Client: How does a small protein grip helices where leucines and aromatic rings lie among polar side chains? My target is the Rha family transcriptional regulator from Yersinia ruckeri.

Target sequence: MELTTQAMMSSKEIAELTNKRRADVHSDIKNMLHQLYEVDGGNLHHVKNQIVKLHSGVSVSFDNRGYIAEYLLDYEHSECLVTGYDAKRRMAVIKRWRELETIVLEKPHSLLSLEQAKFGLALWVESCEKLNLSHASKLQGLRNLQKAAGLPDLFPDAEPSPTNTKPPAPAPARQPA

Starting minibinder: QKTVTPTYTIPAEEVQFALRFLQQQADQASHEENGKRVRFRIRLDDPDTPPDGDYYPDYYKLTITKEEDDN

Co-folded model of the target and the binder:
Amino acid sequence: MELTTQAMMSSKEIAELTNKRRADVHSDIKNMLHQLYEVDGGNLHHVKNQIVKLHSGVSVSFDNRGYIAEYLLDYEHSECLVTGYDAKRRMAVIKRWRELETIVLEKPHSLLSLEQAKFGLALWVESCEKLNLSHASKLQGLRNLQKAAGLPDLFPDAEPSPTNTKPPAPAPARQPA
Amino acid sequence: QKTVTPTYTIPAEEVQFALRFLQQQADQASHEENGKRVRFRIRLDDPDTPPDGDYYPDYYKLTITKEEDDN
């Protein structure tokens, strides 16, 4: 099984990494998507407060005024985007992707707090019930949350979750970030 | 057929997590619902408190819609 977990990179993060204005990054993404797929995010710009999947590996969120708040790009589209950037900006994004891959392999538990995992669990379980999703889809999302929380052994056969229910103390001192 | 979740309340700082997670599930569910063509639409609504300049609200409202091509 190939274990390539495709993280998504937000346009906000790309703008920070490349020292470009978010609006300029959004324009670059729109141009890329137009060239690749003839996708026009404009059809969805009038739906406020929504995240819409534009294509496999490309999503867009809208703010409360109906403007694009950010794009989410997978690795392939992020690389495609930065191909048009100068070498310094391109390398910054490429290095960030290598860091994300390393973090997934080395520190899975540092990706989400327990509060985020609990929130995601409740969100996903209720959504699966209301959307009548298959049990396979429900279990897949639960595994994705466990992996994102950095708890690969949270549901092992040997231990029920470590529900000592101590107040959520700060994680033991692992290196930040 | 369209099915919609209740409206959830998402703390503003969890919005990026919720969006990334839900998008990942939407992609996987579209491939894993036994070949059914399902599409997910995620809607984020502001609270009743308007933004003030660069101020972001403390929470957002989120709903998920499943659109299913017939089976």

Consultant: It must cover the greasy surface without leaving polar groups stranded. All structures and outcomes here are computed, so experiments might disagree.

Client: What do E14Q and F17L do in the binder's first helix?

Consultant: The pair is predicted to impair binding. Originally, Glu14 hydrogen-bonds to target Gln116, while Phe17 spreads across target Leu112, Gln116, Phe119, Gly120 and Leu145. Leucine may cover too little, but the variant has no reliable placement and neither edit is isolated.

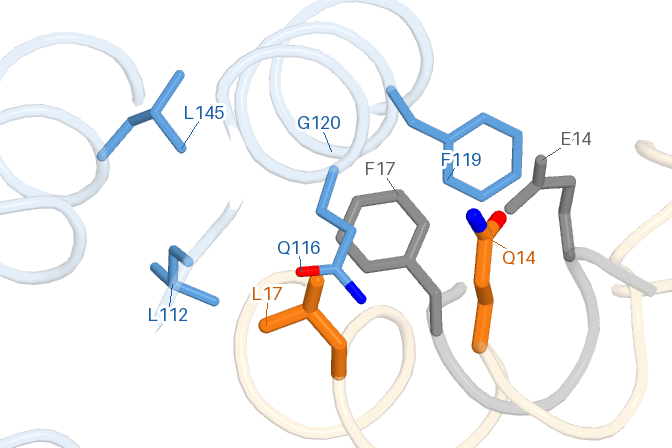
F17L and E14Q near target Gln116 and Phe119, with old side chains gray, new ones orange and target residues blue. The close-ups each come from a single predicted structure, whose polar contacts are dashed; the description keeps to bonds found in a majority of the models.

Client: And Q16R, on the same helix?

Consultant: It is predicted to bind more weakly. Gln16 has no lasting target contact and the arginine variant's position is uncertain, so the contacts offer no explanation.

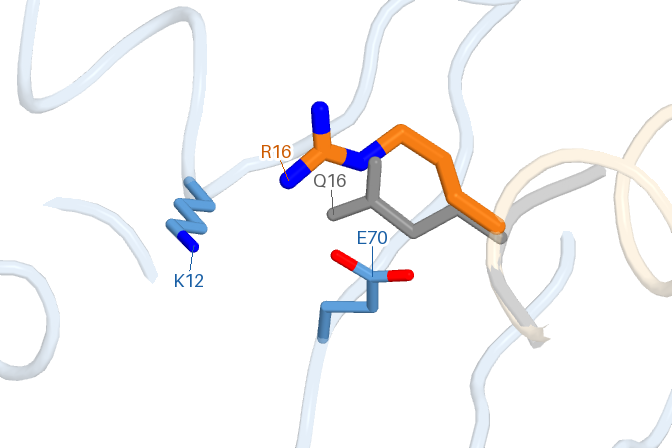
Q16R overlaid on the earlier pose, near target Lys12 and Glu70.

Client: What about Q24K with the loop edit D46P?

Consultant: The modelled interface deteriorates, with no dependable pose. Binder Gln24 originally touches target Asn144, and Asp46 hydrogen-bonds to target Asn64. Proline's side chain cannot make that bond, though the added lysine could also be responsible.

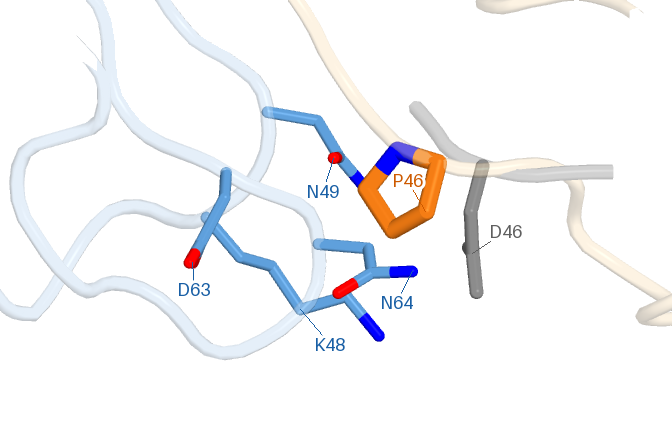
D46P overlaid on the earlier pose, near target Asp63 and Asn64.

Client: How does A26L fare in the first helix?

Consultant: It is predicted to bind more tightly and becomes the running best. Alanine makes no consistent contact, whereas leucine reaches target Trp124. Burying that ring plausibly outweighs what the binder loses as it shifts: Tyr8's bond to the backbone of target Ser127, and Leu19's contact with target Ile51.

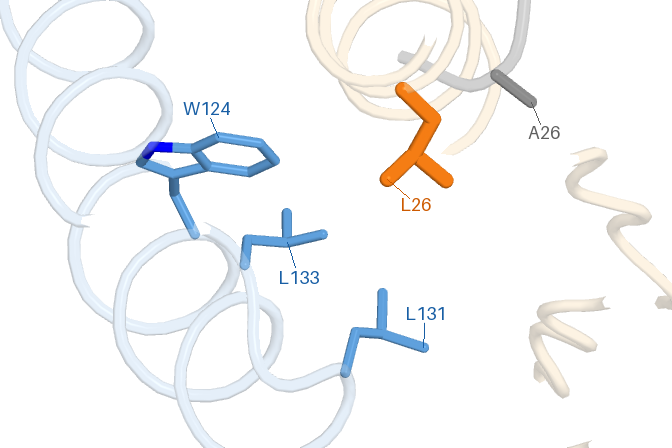
A26L beside target Trp124, Leu131 and Leu133.

Client: What does Q16R do on this background?

Consultant: Here it is predicted to be tolerated, without gain, and is not kept. Gln16 now hydrogen-bonds to the backbone of target Met8, which arginine only grazes, so that bond seems dispensable.

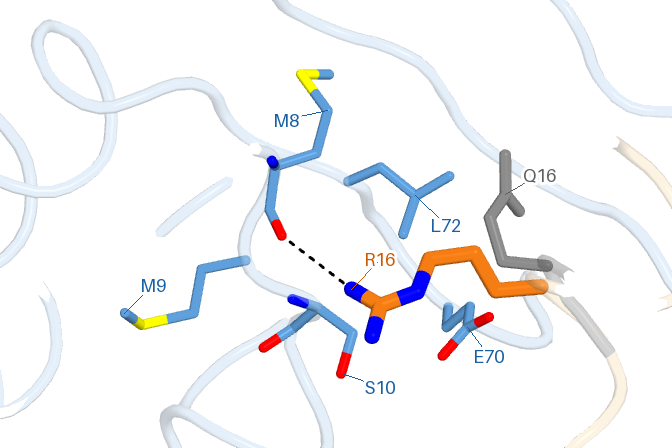
Q16R near target Met8 and Ser10, with the old binder overlaid on the new pose.

Client: And F17L with L22I, both helical?

Consultant: This variant is predicted to bind worse and cannot be placed with confidence. In the running best, Phe17 covers target Leu112, Phe119 and Gly120, and Leu22 meets target Leu123 and Trp124. Losing a ring or branching nearer the backbone could each spoil the fit.

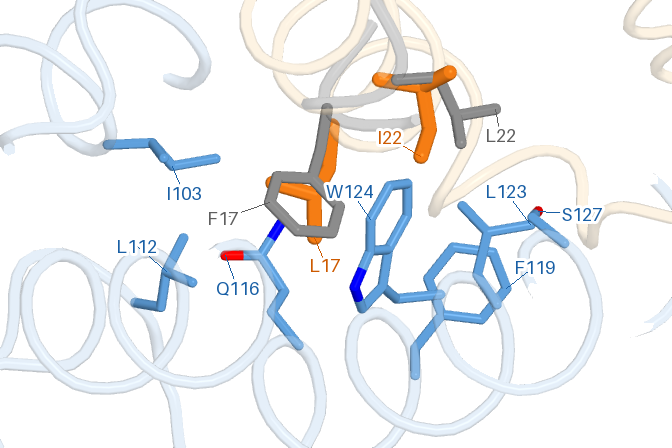
F17L and L22I overlaid on the earlier pose, near target Phe119, Leu123 and Trp124.

Client: What about shortening a helix side chain with Q25N?

Consultant: Predicted binding is about unchanged, so glutamine stays. Either amide rests on target Trp124 and hydrogen-bonds to target Asn144. The binder shifts and regains Tyr8's backbone bond, while its Asp46 pairs with target Arg65 but approaches the like-charged target Asp63.

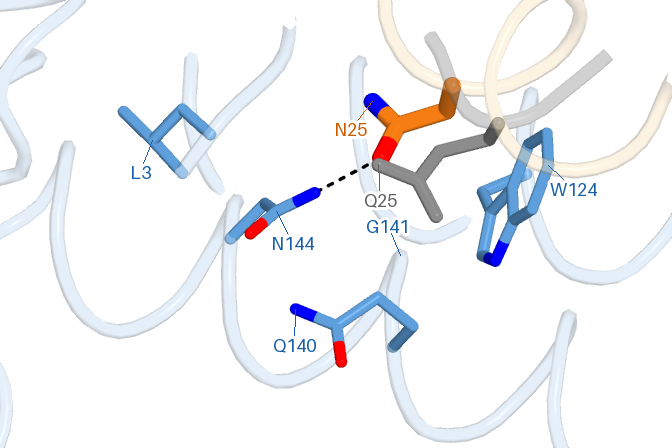
Q25N beside target Trp124 and Asn144.

Client: And R20M, a turn or so earlier?

Consultant: It is predicted to be neutral and is left out. Arg20 touches target Gln6; in the shifted pose, methionine finds no regular partner. That contact apparently matters little.

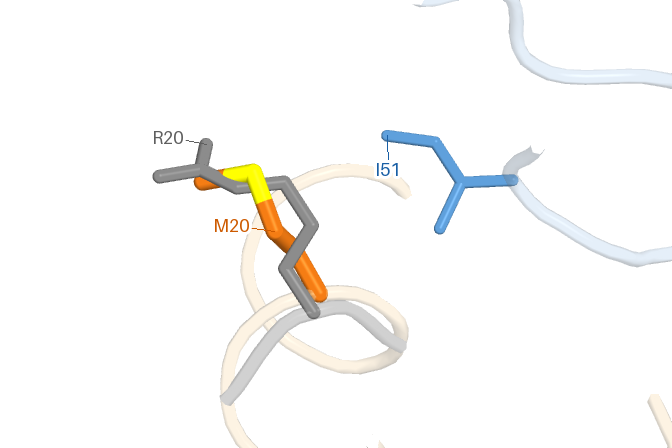
R20M near target Ile51, with the old binder overlaid on the new pose.

Client: How about F21M and E32I, along that helix?

Consultant: The modelled interface improves, and both enter the running best. Met21 gives up phenylalanine's contact with target Trp124 for Gly120 and Leu123, retaining Leu3 and Leu145. Where Glu32 only brushes the target, Ile32 lies against its Ala136 and Gln140. As the pose adjusts, binder Tyr8 recovers its backbone bond, and Ile10 and Phe17 add packing. A flexible chain at 21 and a nonpolar one at 32 may both help, but the credit cannot be divided.

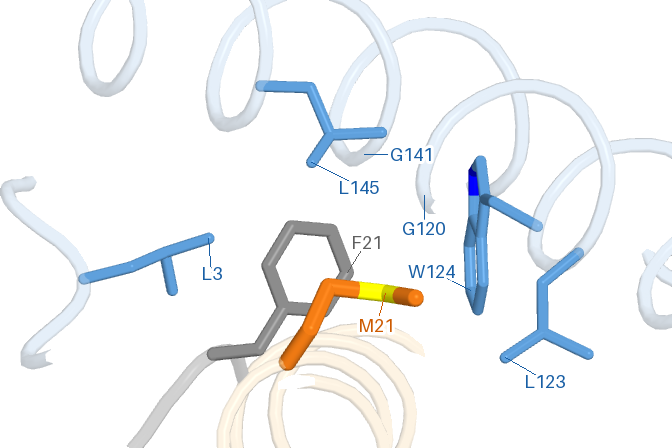
F21M among target Gly120, Leu123, Trp124 and Leu145.

Client: What of A18I with L22F, mid-helix?

Consultant: They are predicted to be severely damaging, leaving no credible pose. Binder Ala18 and Leu22 both lightly touch target Leu123, with Phe119 and Trp124 respectively alongside. Light contact need not mean spare room, and the larger side chains may hold the helices apart.

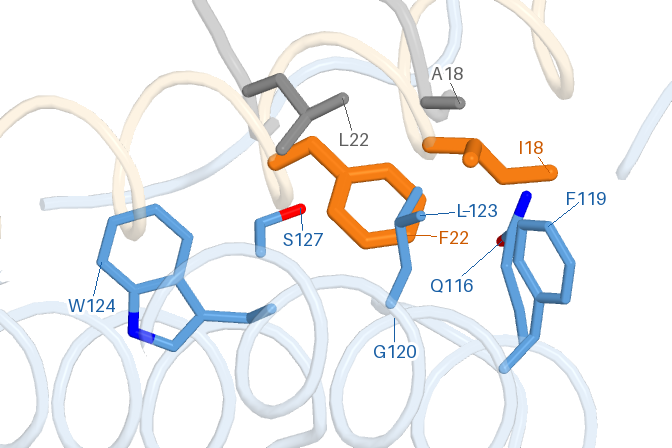
L22F and A18I overlaid on the earlier pose, near target Phe119, Leu123 and Trp124.

Client: And P11D in the second strand, with E33Y in the first helix?

Consultant: This variant is predicted to bind far worse, and its placement is unresolved. Glu33 hydrogen-bonds to target Ser134 and Ser137, an arrangement tyrosine is unlikely to reproduce. Pro11 skims target Phe119, a poor neighbor for aspartate's charge. Either edit could account for the loss.

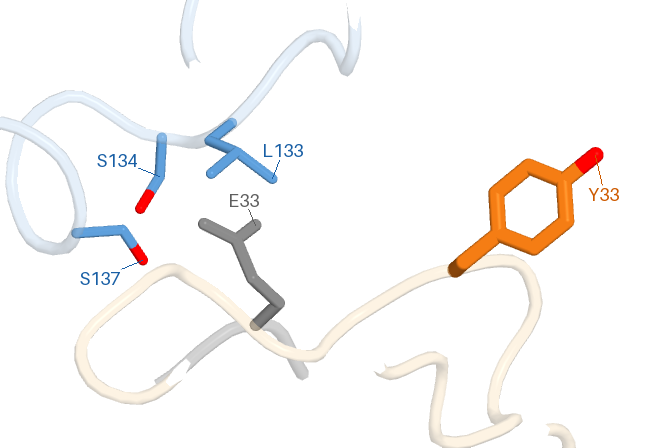
E33Y overlaid on the earlier pose, near target Leu133, Ser134 and Ser137.

Client: What about E13W in that helix, with K66T in the fourth strand?

Consultant: The modelled interface deteriorates sharply, with no trustworthy pose. Lys66 hydrogen-bonds to the backbone of target Leu131, probably beyond threonine's reach. Glu13 has no stable target contact, but tryptophan's bulk could also interfere.

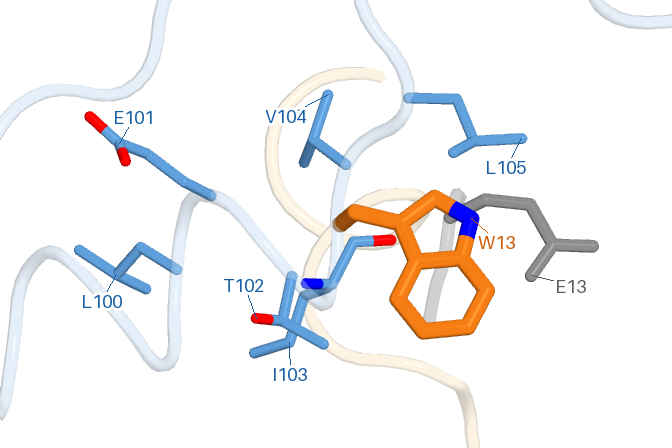
E13W overlaid on the earlier pose, near target Leu100 through Leu105.

Client: And I64A alone, in the fourth strand?

Consultant: It is predicted to bind much more weakly. Ile64 sits against target Leu131. The variant's pose is uncertain, but alanine likely leaves a gap there or loosens the binder's own core.

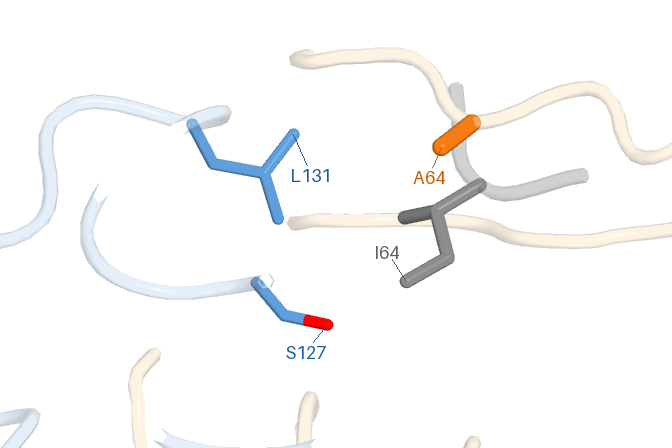
I64A overlaid on the earlier pose, near target Ser127 and Leu131.

Client: How does Y8H fare in the second strand?

Consultant: It is predicted to impair binding greatly, and no convincing pose emerges. Tyr8 lies against target Leu123 and Glu126 and hydrogen-bonds to target Ser127. Histidine's smaller, more polar ring may fill this site poorly.

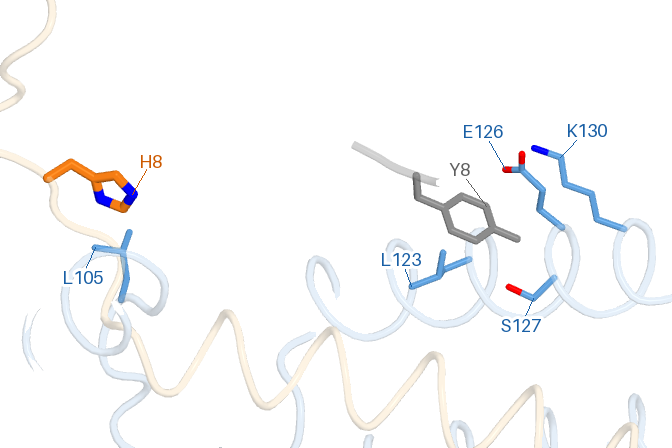
Y8H overlaid on the earlier pose, near target Leu123, Glu126 and Ser127.

Client: What about E14M, early in the first helix?

Consultant: It is predicted to be advantageous and joins the running best. Glu14 hydrogen-bonds to target Gln116 and touches Phe119. With a shift in pose, methionine trades that bond for packing across target Glu115, Gln116 and Phe119. Removing a negative charge near an aromatic ring and another glutamate plausibly helps.

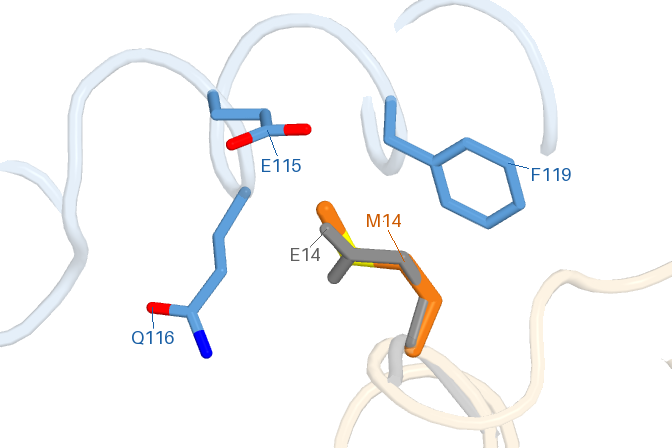
E14M beside target Glu115, Gln116 and Phe119, with the old binder overlaid on the new pose.

Client: And Y8F together with Q16R?

Consultant: The pair is predicted to bind better, and both are carried forward. Phe8 loses tyrosine's bonds to target Ser127 but keeps its packing and adds target Lys130. Arg16 exchanges glutamine's bond to target Ser10 for contact with target Leu72, and binder Leu22 settles against target Trp124. Neither edit is isolated here, but alongside the histidine result this suggests that position 8 needs a large hydrophobic ring more than hydrogen bonds.

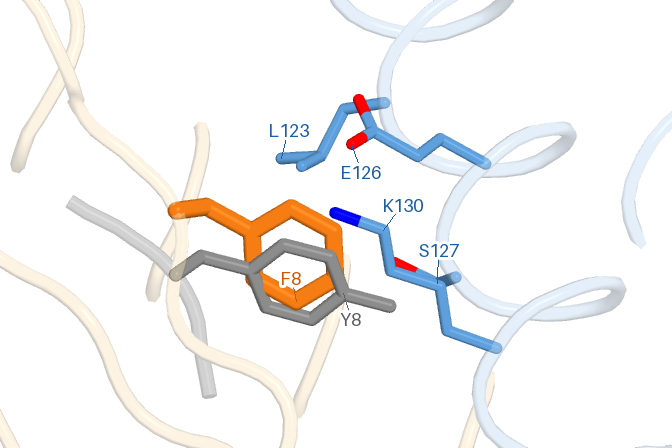
Y8F among target Leu123, Glu126, Ser127 and Lys130.

Client: What does R43T do in the third strand?

Consultant: Predicted binding holds level, and it is not adopted. The pose moves, but neither side chain engages the target consistently.

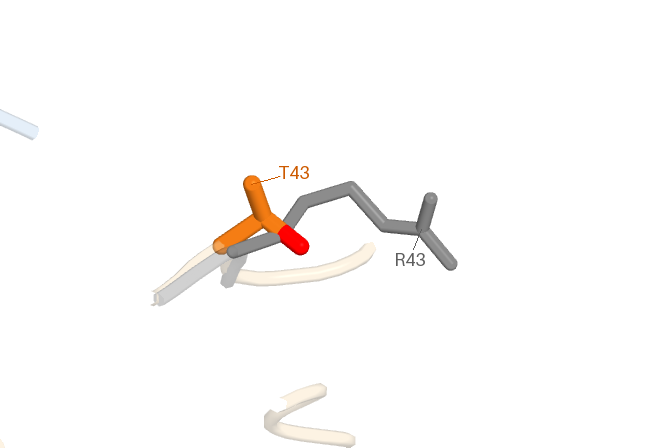
R43T, with the old binder overlaid on the new pose and no target residue close enough to draw.

Client: And Q25N with the loop edit D48M?

Consultant: They are predicted to be tolerated, with no real change, so the running best stands. Asn25 keeps the bond to target Asn144 but loses glutamine's bond to the backbone of target Gly141. Position 48 has no settled contact either way. After a shift, binder Gln24 meets target Asn144 and Glu33 meets target Leu133, perhaps compensating.

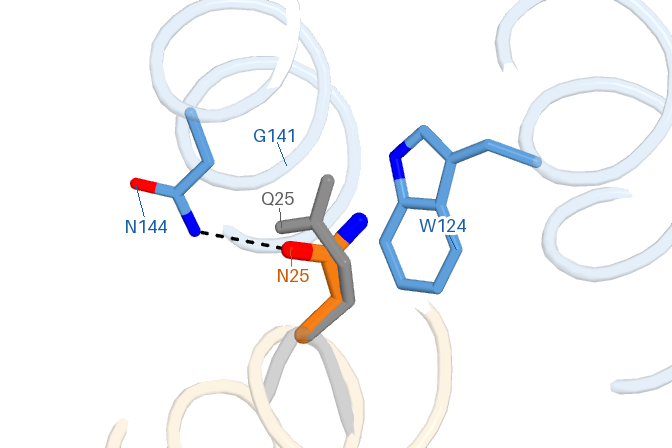
Q25N near target Trp124, Gly141 and Asn144, with the old binder overlaid on the new pose.

Client: Which design is best overall?

Consultant: The one carrying Y8F, E14M, Q16R, F21M, A26L and E32I. It is predicted to bind far better than the start, with a confidently modelled interface.

Final sequence: QKTVTPTFTIPAEMVRFALRMLQQQLDQASHIENGKRVRFRIRLDDPDTPPDGDYYPDYYKLTITKEEDDN

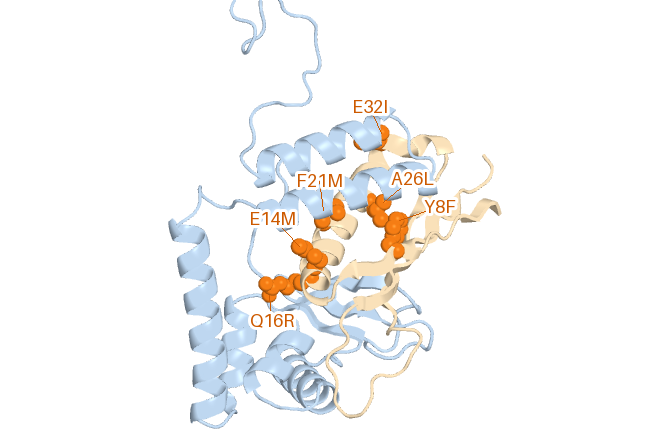
The final complex, with the target pale blue, the binder pale orange and side chains that differ from the start as orange spheres.

Client: So what does this target want?

Consultant: The predictions favor continuous nonpolar cover along the target helix from Glu115 to Leu131. Binder Ile10, Met14 and Phe17 surround target Phe119; Phe8, Met21 and Leu22 meet target Leu123; Leu26 reaches target Trp124; and Phe40 and Ile64 cover target Leu131. Further along, binder Ile32 lies on target Ala136 and Gln140. The support is clearest at 8, 14, 26 and 64, where single edits change the outcome.

Beside this patch, the favored design keeps polar partners: an amide at 25 for target Asn144, Glu33 for target Ser134 and Ser137, and Lys66 for the backbone of target Leu131. Arginine's value at 16 depends on context.

The predictions argue against histidine at 8, alanine at 64 and keeping glutamate at 14. More tentatively, since these edits come in pairs, they discourage shrinking Phe17, crowding 18 and 22, or replacing Glu33 and Lys66.